The target is distal membrane-arm assembly complex protein 2, isoform X1, from perching birds (Passeriformes), possibly a single domain of it. The binder is a helical miniprotein of 67 residues.

Target sequence: MAALRAVRGSRGAPALRPPPGQRRGSSGGLRAHLGRWGQHLEAAAGWAERWRLRNLNAPRPTLRLTPDIAAAEFTLSCGGGVRFLGQPRWLRPGALRELPRLRHLPVVGVDLSGTPVTYGGLDNLVSLAHLAHLDLSGCPHLSDWALGRLHVFSGTLQHLALARCPQVSERGLAALHHLSSLRSLDLSGIPVPSPGRFRALLEAALPGCRILGLEEPRE

Starting binder: DDYEELKEEYERLLRERFDPELRNLILAELFLVDRRRAAAGEPALLSPEEFERVVARVAREFRAFRR

The predicted pose of the binder on its target:
Amino acid sequence: MAALRAVRGSRGAPALRPPPGQRRGSSGGLRAHLGRWGQHLEAAAGWAERWRLRNLNAPRPTLRLTPDIAAAEFTLSCGGGVRFLGQPRWLRPGALRELPRLRHLPVVGVDLSGTPVTYGGLDNLVSLAHLAHLDLSGCPHLSDWALGRLHVFSGTLQHLALARCPQVSERGLAALHHLSSLRSLDLSGIPVPSPGRFRALLEAALPGCRILGLEEPRE
Amino acid sequence: DDYEELKEEYERLLRERFDPELRNLILAELFLVDRRRAAAGEPALLSPEEFERVVARVAREFRAFRR
């Protein structure tokens, strides 16, 4: 819990300490010193970004939270939106204080578009029993392997958006074959070889699903 | 249709060997392999050796990803 709150409230990288051995008063030494400082800051920024992603995507505890509230807290913390059954509006970041009043309702919609959600971060969603709408469009860290996890929603998911996911390819998209309730699938901006033939595969696997995207590439 | 029959057969062969996540990924690759073979005029069903090569490849790649 404390680590998750620190990630959501964190303003940056861990504090840096100056490297030992600083040399004063030498112009050649000053340039070497500044260069070592630049490399140190770049390494710390990279470490801080990896740490931030791990903490943001860490599993929320479900012993104290229902799976729906844990998923909602995760989603809002990522900058996304969540919709509860029977509620007309999507909750957005800044609505975390509303969650206790909704703890008796299932989550039916998750919007994580453009968020830094990872394969591991999907742990926060897999226990949702009523998820009907999932938007993962533009998620830069989702790969084909993440799509293999979506089978857990096969009985409920009706709308899936994966538009412009840069690490998704036909390998991951073919893994969607178990989503038998799917009514719409947005694949806009995902290039695949032979898009017409691949669309035919998906249509056979997902009868009655409207598929957006899979346009023939220009020669 | 032929897709459903093929899916059922591959699911049967894989059902007890893998967790659903990895099984789903293996099935996806098998379907892509079958599609590429059909475009080349090859038989629709993989030989047992070809089937096991696909299974081993996907399982290996997934384990490498998880590390």

The site is mostly helical. Binder helix 2 lies across target G148, A174, A175 and H177, near the charged E170, R171 and R197. Helix 3 covers the target's aromatic Y119 and W145, and helix 1 reaches its A204 and A205.

Structures and binding effects here are model predictions, so experiments could show something different. Each step is compared with the reference, the best design so far, which at first is the starting binder.

## Step 1: F65→H

Binder F65, on helix 3, rests against target Y119 and W145. With histidine here, computed binding goes down, and F65 stays. The variant cannot be placed reliably on the target, so its contacts are unknown. A smaller, more polar ring may cover the aromatic patch less well in this design.

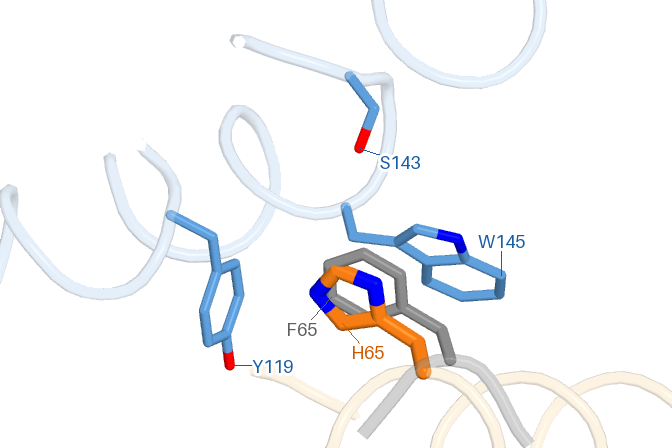
F65→H by target Y119, S143 and W145, with the old side chain gray, the new one orange and target residues blue. Only one of the repeated predictions is pictured each time, with dashes for its possible hydrogen bonds; the text counts only contacts that most of the models share.

## Step 2: E29→V

On helix 2, binder E29 forms a salt bridge with target R171. The replacement is predicted to be very harmful and is dropped. No dependable bound arrangement emerges. Valine cannot pair with arginine and is less suited to a helix, either of which could explain the loss.

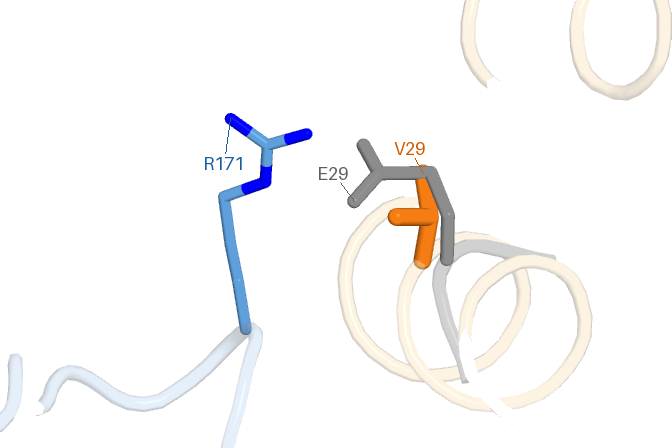
E29→V near target R171, with the variant laid onto the reference pose.

## Step 3: R36→E

Binder R36, further along helix 2, only grazes target E170. Computed binding goes up with glutamate, and this variant becomes the reference. E36 has no lasting contact with the target, so direct contacts do not explain the gain. A more negative binder surface may suit a site that carries R171 and R197.

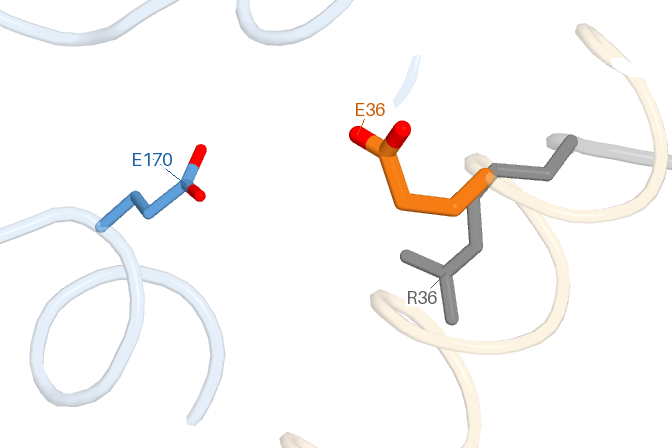
R36→E beside target E170.

## Step 4: R35→E

In the new reference, binder R35 on helix 2 forms a salt bridge with target E170. The glutamate variant is predicted to bind more weakly and is set aside. E35 lies against target L201, with no salt bridge. Binder Y3 also loses target A204 and A205, and binder N24 loses its backbone hydrogen bond to H177. Repulsion from E170 may be shifting the binder.

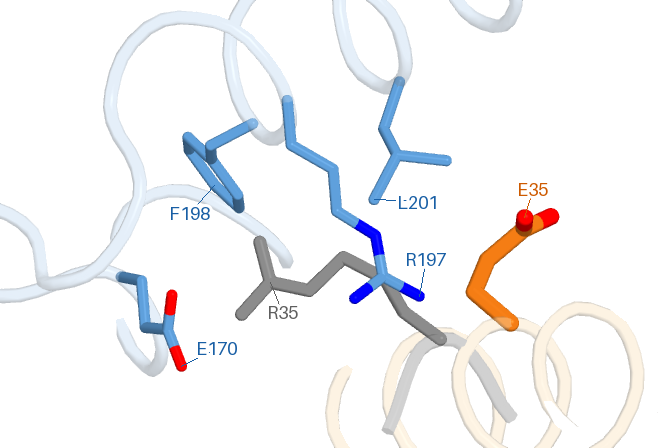
R35→E among target E170, R197, F198 and L201.

## Step 5: F62→W

Binder F62, on helix 3, leans on target W145. Tryptophan is predicted to be harmful, so F62 remains. W62 reaches both Y119 and W145 of the target, and binder E21 gains contact with target G148. These added contacts do not account for the decline, though the larger ring may fit awkwardly.

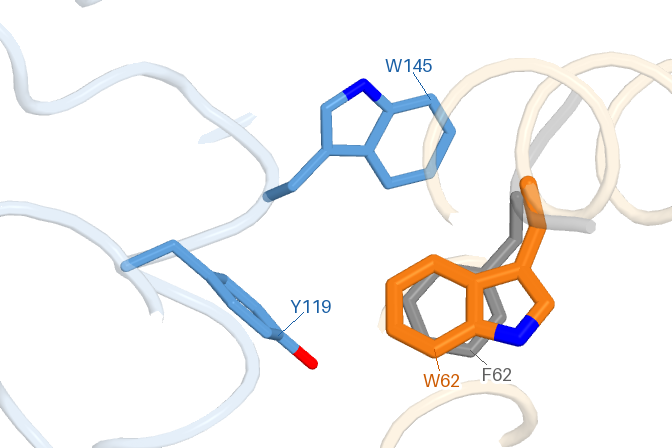
F62→W with target Y119 and W145.

## Step 6: F62→V and F65→L

Both binder phenylalanines touch target W145, and F65 also meets Y119. Computed binding falls sharply, and neither replacement is kept. The variant's position on the target is uncertain. Both new side chains are hydrophobic, which suggests that the patch needs ring shape or bulk as well, although their separate effects are unknown.

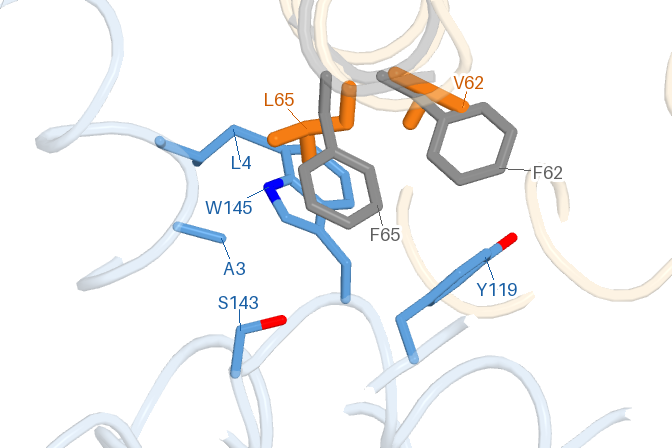
F62→V and F65→L near target Y119, S143 and W145, with the variant laid onto the reference pose.

## Step 7: A28→G

Binder A28, in the middle of helix 2, sits against target A174 and A175. The glycine variant is predicted to bind more tightly and takes over as the reference. G28 only brushes target A174, A175 and H177, but other binder residues gain contacts: E21 with G148, L25 with A175 and R35 with R197. Glycine usually costs helix stability, yet here losing the methyl group may let the helix settle closer.

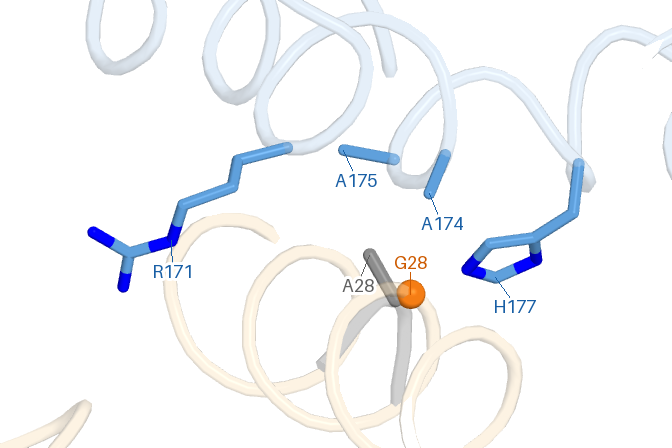
A28→G facing target R171, A174, A175 and H177.

## Step 8: Y3→F and R35→Q

Binder Y3, on helix 1, touches target A204 and A205, while binder R35 pairs with E170 and lies against R197. Together the replacements are predicted to be helpful, and both carry forward. F3 keeps the tyrosine's contacts and adds target L201. Q35 gives up the salt bridge, stays against R197 and hydrogen-bonds to its backbone. Removing the hydroxyl may suit the nonpolar patch, and glutamine may relieve repulsion from R197, but neither can be credited alone.

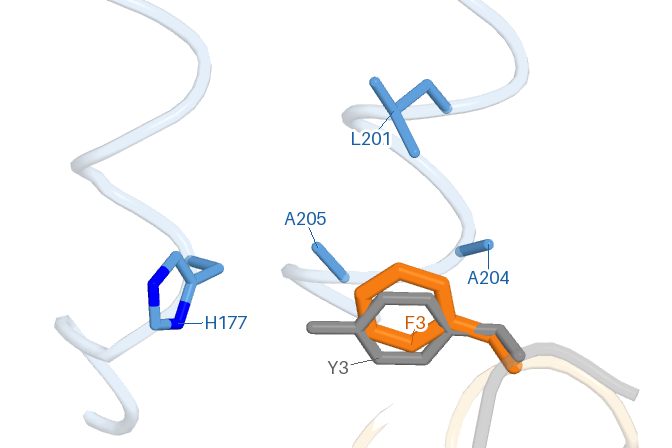
Y3→F with target H177, L201, A204 and A205.

## Step 9: N24→L

Binder N24, on helix 2, touches target H177 and H178 and has a backbone hydrogen bond to H177. With leucine, the design is predicted to bind much more weakly, so N24 is retained. L24 contacts target H151 and H178 without that bond. Binder K7 now meets H177, while F3 leaves L201, A204 and A205. A bulkier, nonpolar side chain among these histidines may tilt the binder.

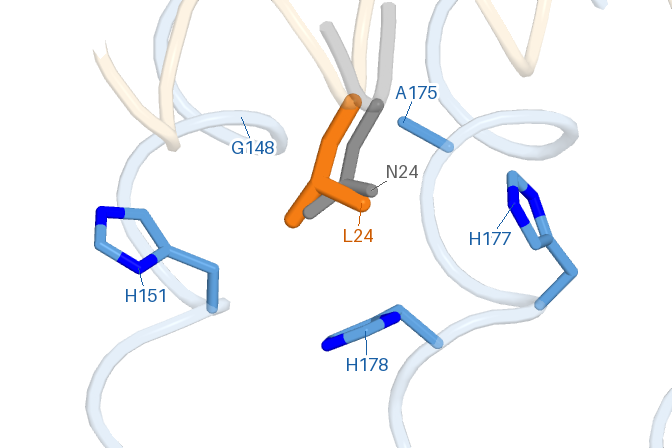
N24→L among target H151, H177 and H178.

## Step 10: D1→M and D34→S

Neither D1, at the binder's N-terminus, nor D34, on helix 2, has a persistent contact with the target. Computed binding rises, and the pair joins the reference. M1 and S34 also lack steady contacts, so the interface offers no direct explanation. An effect on overall charge or on the binder's own fold is possible, from either replacement or both.

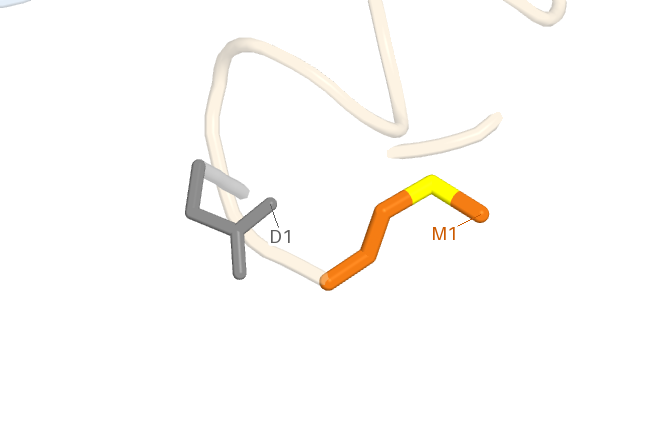
D1→M with the old binder laid onto the new pose and no target residue close enough to draw.

## Step 11: N24→A

Binder N24 still lies against target H177 and H178, with its backbone hydrogen bond to H177. Alanine is predicted to be harmless but no real help, and the reference stands. A24 keeps the bond while losing the other contacts. Set beside leucine, this suggests that the asparagine side chain is dispensable as long as its substitute leaves room for that bond.

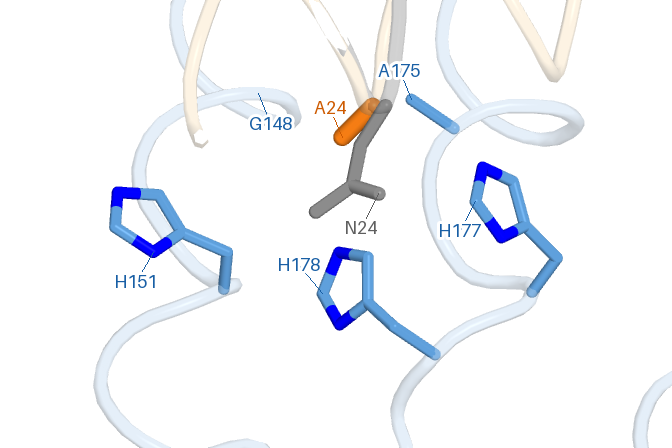
N24→A near target A175, H177 and H178.

## Step 12: F65→E

The ring of binder F65 spans target Y119 and W145. Computed binding drops with glutamate, which is not adopted. E65 makes only glancing contact with target W145 and R171. A charged side chain probably leaves the aromatic surface poorly covered, and no salt bridge forms to compensate.

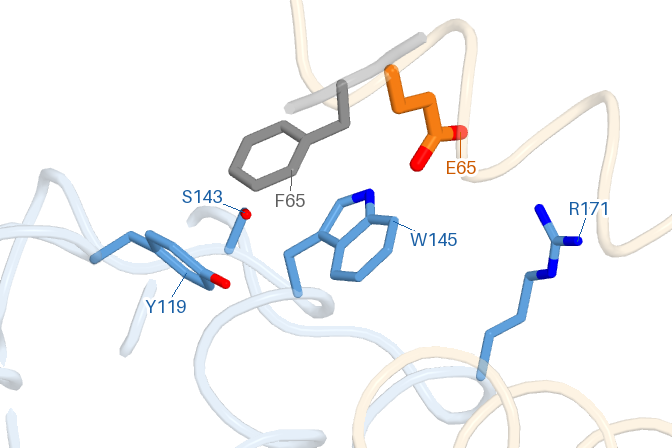
F65→E with target Y119, S143, W145 and R171.

## Step 13: L6→P and L25→M

Binder L6, on helix 1, has no regular target partner, while L25 on helix 2 nestles against target W145, G148 and A175. The pair is predicted to be harmful, and both leucines stay. M25 keeps those contacts and adds target D144. Binder V58 gains W145 and F62 gains Y119, but F3 loses A204. Proline may distort helix 1 and move F3, although a cost from methionine cannot be excluded.

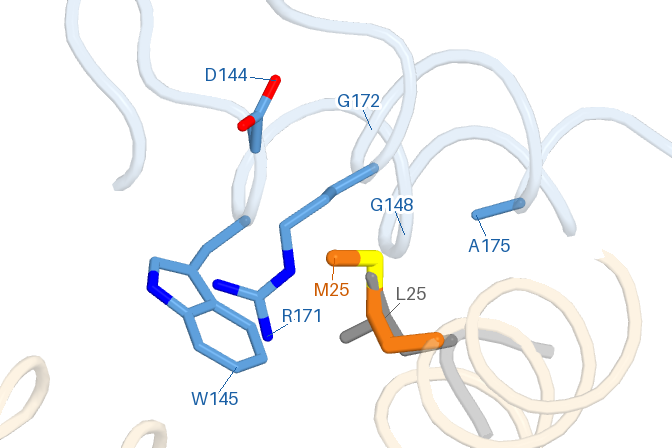
L25→M near target D144, W145, G148 and A175.

## Step 14: F65→H

The replacement from step 1 is now made in the current reference, where binder F65 still meets target Y119 and W145. Computed binding is about unchanged, and F65 is kept. H65 touches the same rings, though binder R66 loses its hydrogen bond to Y119. Histidine can apparently stand in here, perhaps because the replacements accepted since step 1 hold the binder in place better.

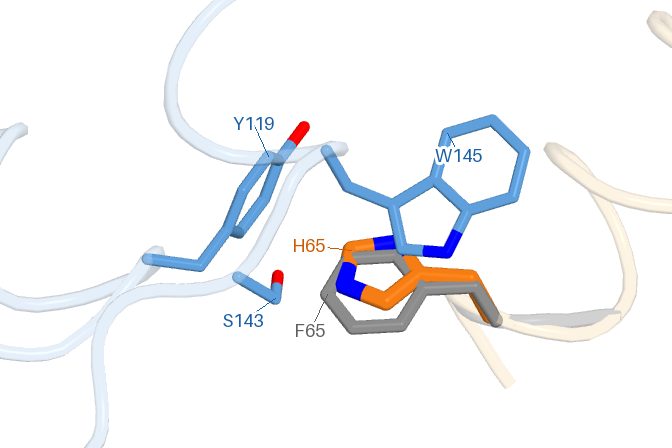
F65→H beside target Y119, S143 and W145.

## Step 15: R66→K

Binder R66, near the end of helix 3, lies along target Y119 and hydrogen-bonds to it. The lysine variant is predicted to bind about as tightly, leaving the reference as it is. K66 preserves both interactions, so either long, positive side chain seems able to serve.

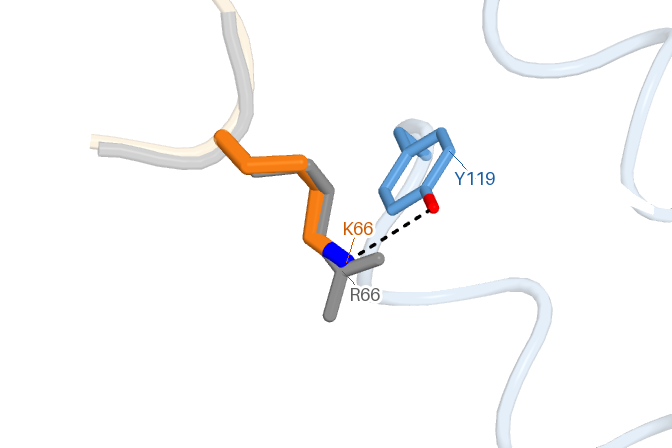
R66→K next to target Y119.

## Step 16: G28→V and F31→H

On helix 2, binder G28 skims target A174, A175 and H177, and F31 presses against H177 and L201. Computed binding goes down steeply, and both replacements are discarded. The modelled complex is too uncertain to supply contacts. Valine may wedge the helix away from the target, consistent with glycine outranking alanine, but a more polar ring at position 31 could also contribute.

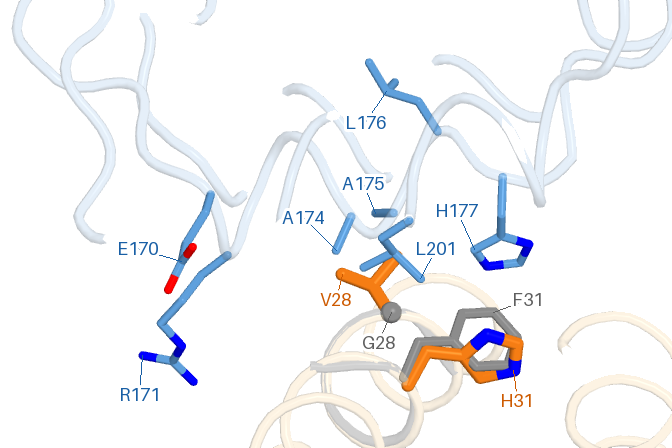
G28→V and F31→H near target A174, A175, H177 and L201, with the variant laid onto the reference pose.

## Step 17: N24→L and L32→H

Binder N24 adjoins target H177 and H178, while L32, also on helix 2, sits among E170, R171, A174 and F198. This variant is predicted to bind far more weakly and is not carried forward. L24 again meets H151 and H178 without the bond to H177, and H32 retains only E170 and R171.

Elsewhere, binder L25 loses A175, F31 loses L201 and E61 loses its salt bridge to R171. Binder E21 gains a salt bridge to R149, V58 reaches W145 and F62 reaches Y119, suggesting a shifted binder. Since N24→L already carries a large predicted cost in step 9, the share due to H32 is unclear.

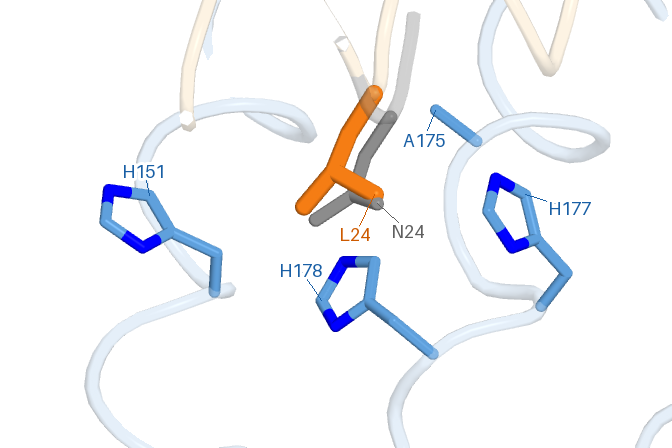
N24→L with target H151, A175, H177 and H178.

## The best design and what the target favors

The best design is the reference from step 10, carrying D1→M, Y3→F, A28→G, D34→S, R35→Q and R36→E. It is predicted to bind far more tightly than the start, and its interface is modelled with confidence.

Final binder: MDFEELKEEYERLLRERFDPELRNLILGELFLVSQERAAAGEPALLSPEEFERVVARVAREFRAFRR

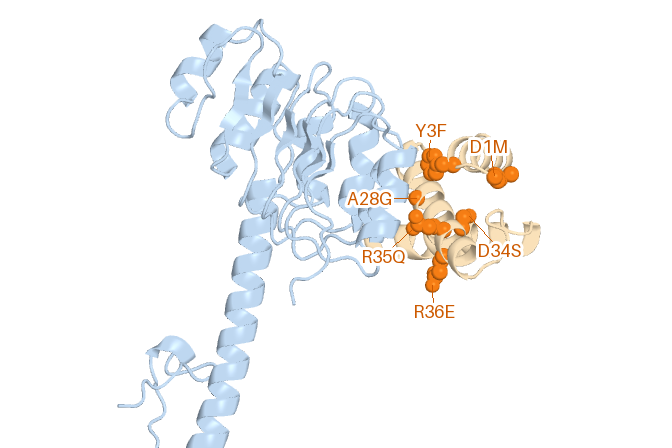
The final complex, with the target pale blue, the binder pale orange and side chains that differ from the start as orange spheres.

Along binder helix 2, the predictions favor a close fit: glycine at 28 opposite target A174 and A175, asparagine or alanine at 24 beside H177, and glutamate at 29 to pair with R171. Binder L25, F31 and L32 supply the surrounding hydrophobic contacts, though none is varied alone. Glutamate is preferred to arginine at 36. Glutamine at 35, by target R197, is favored together with phenylalanine at 3, on target L201, A204 and A205. Binder M1 and S34 are favored as a pair, for reasons the contacts do not show.

On helix 3, the predictions favor phenylalanines at 62 and 65 over the target's Y119 and W145 patch, with arginine or lysine at 66 bonding to Y119. Histidine at 65 is tolerated only in the later design. They disfavor leucine at 24, valine at 29, glutamate at 35 or 65, and tryptophan at 62. They also disfavor trading both phenylalanines for aliphatic residues, G28→V with F31→H, and L6→P with L25→M.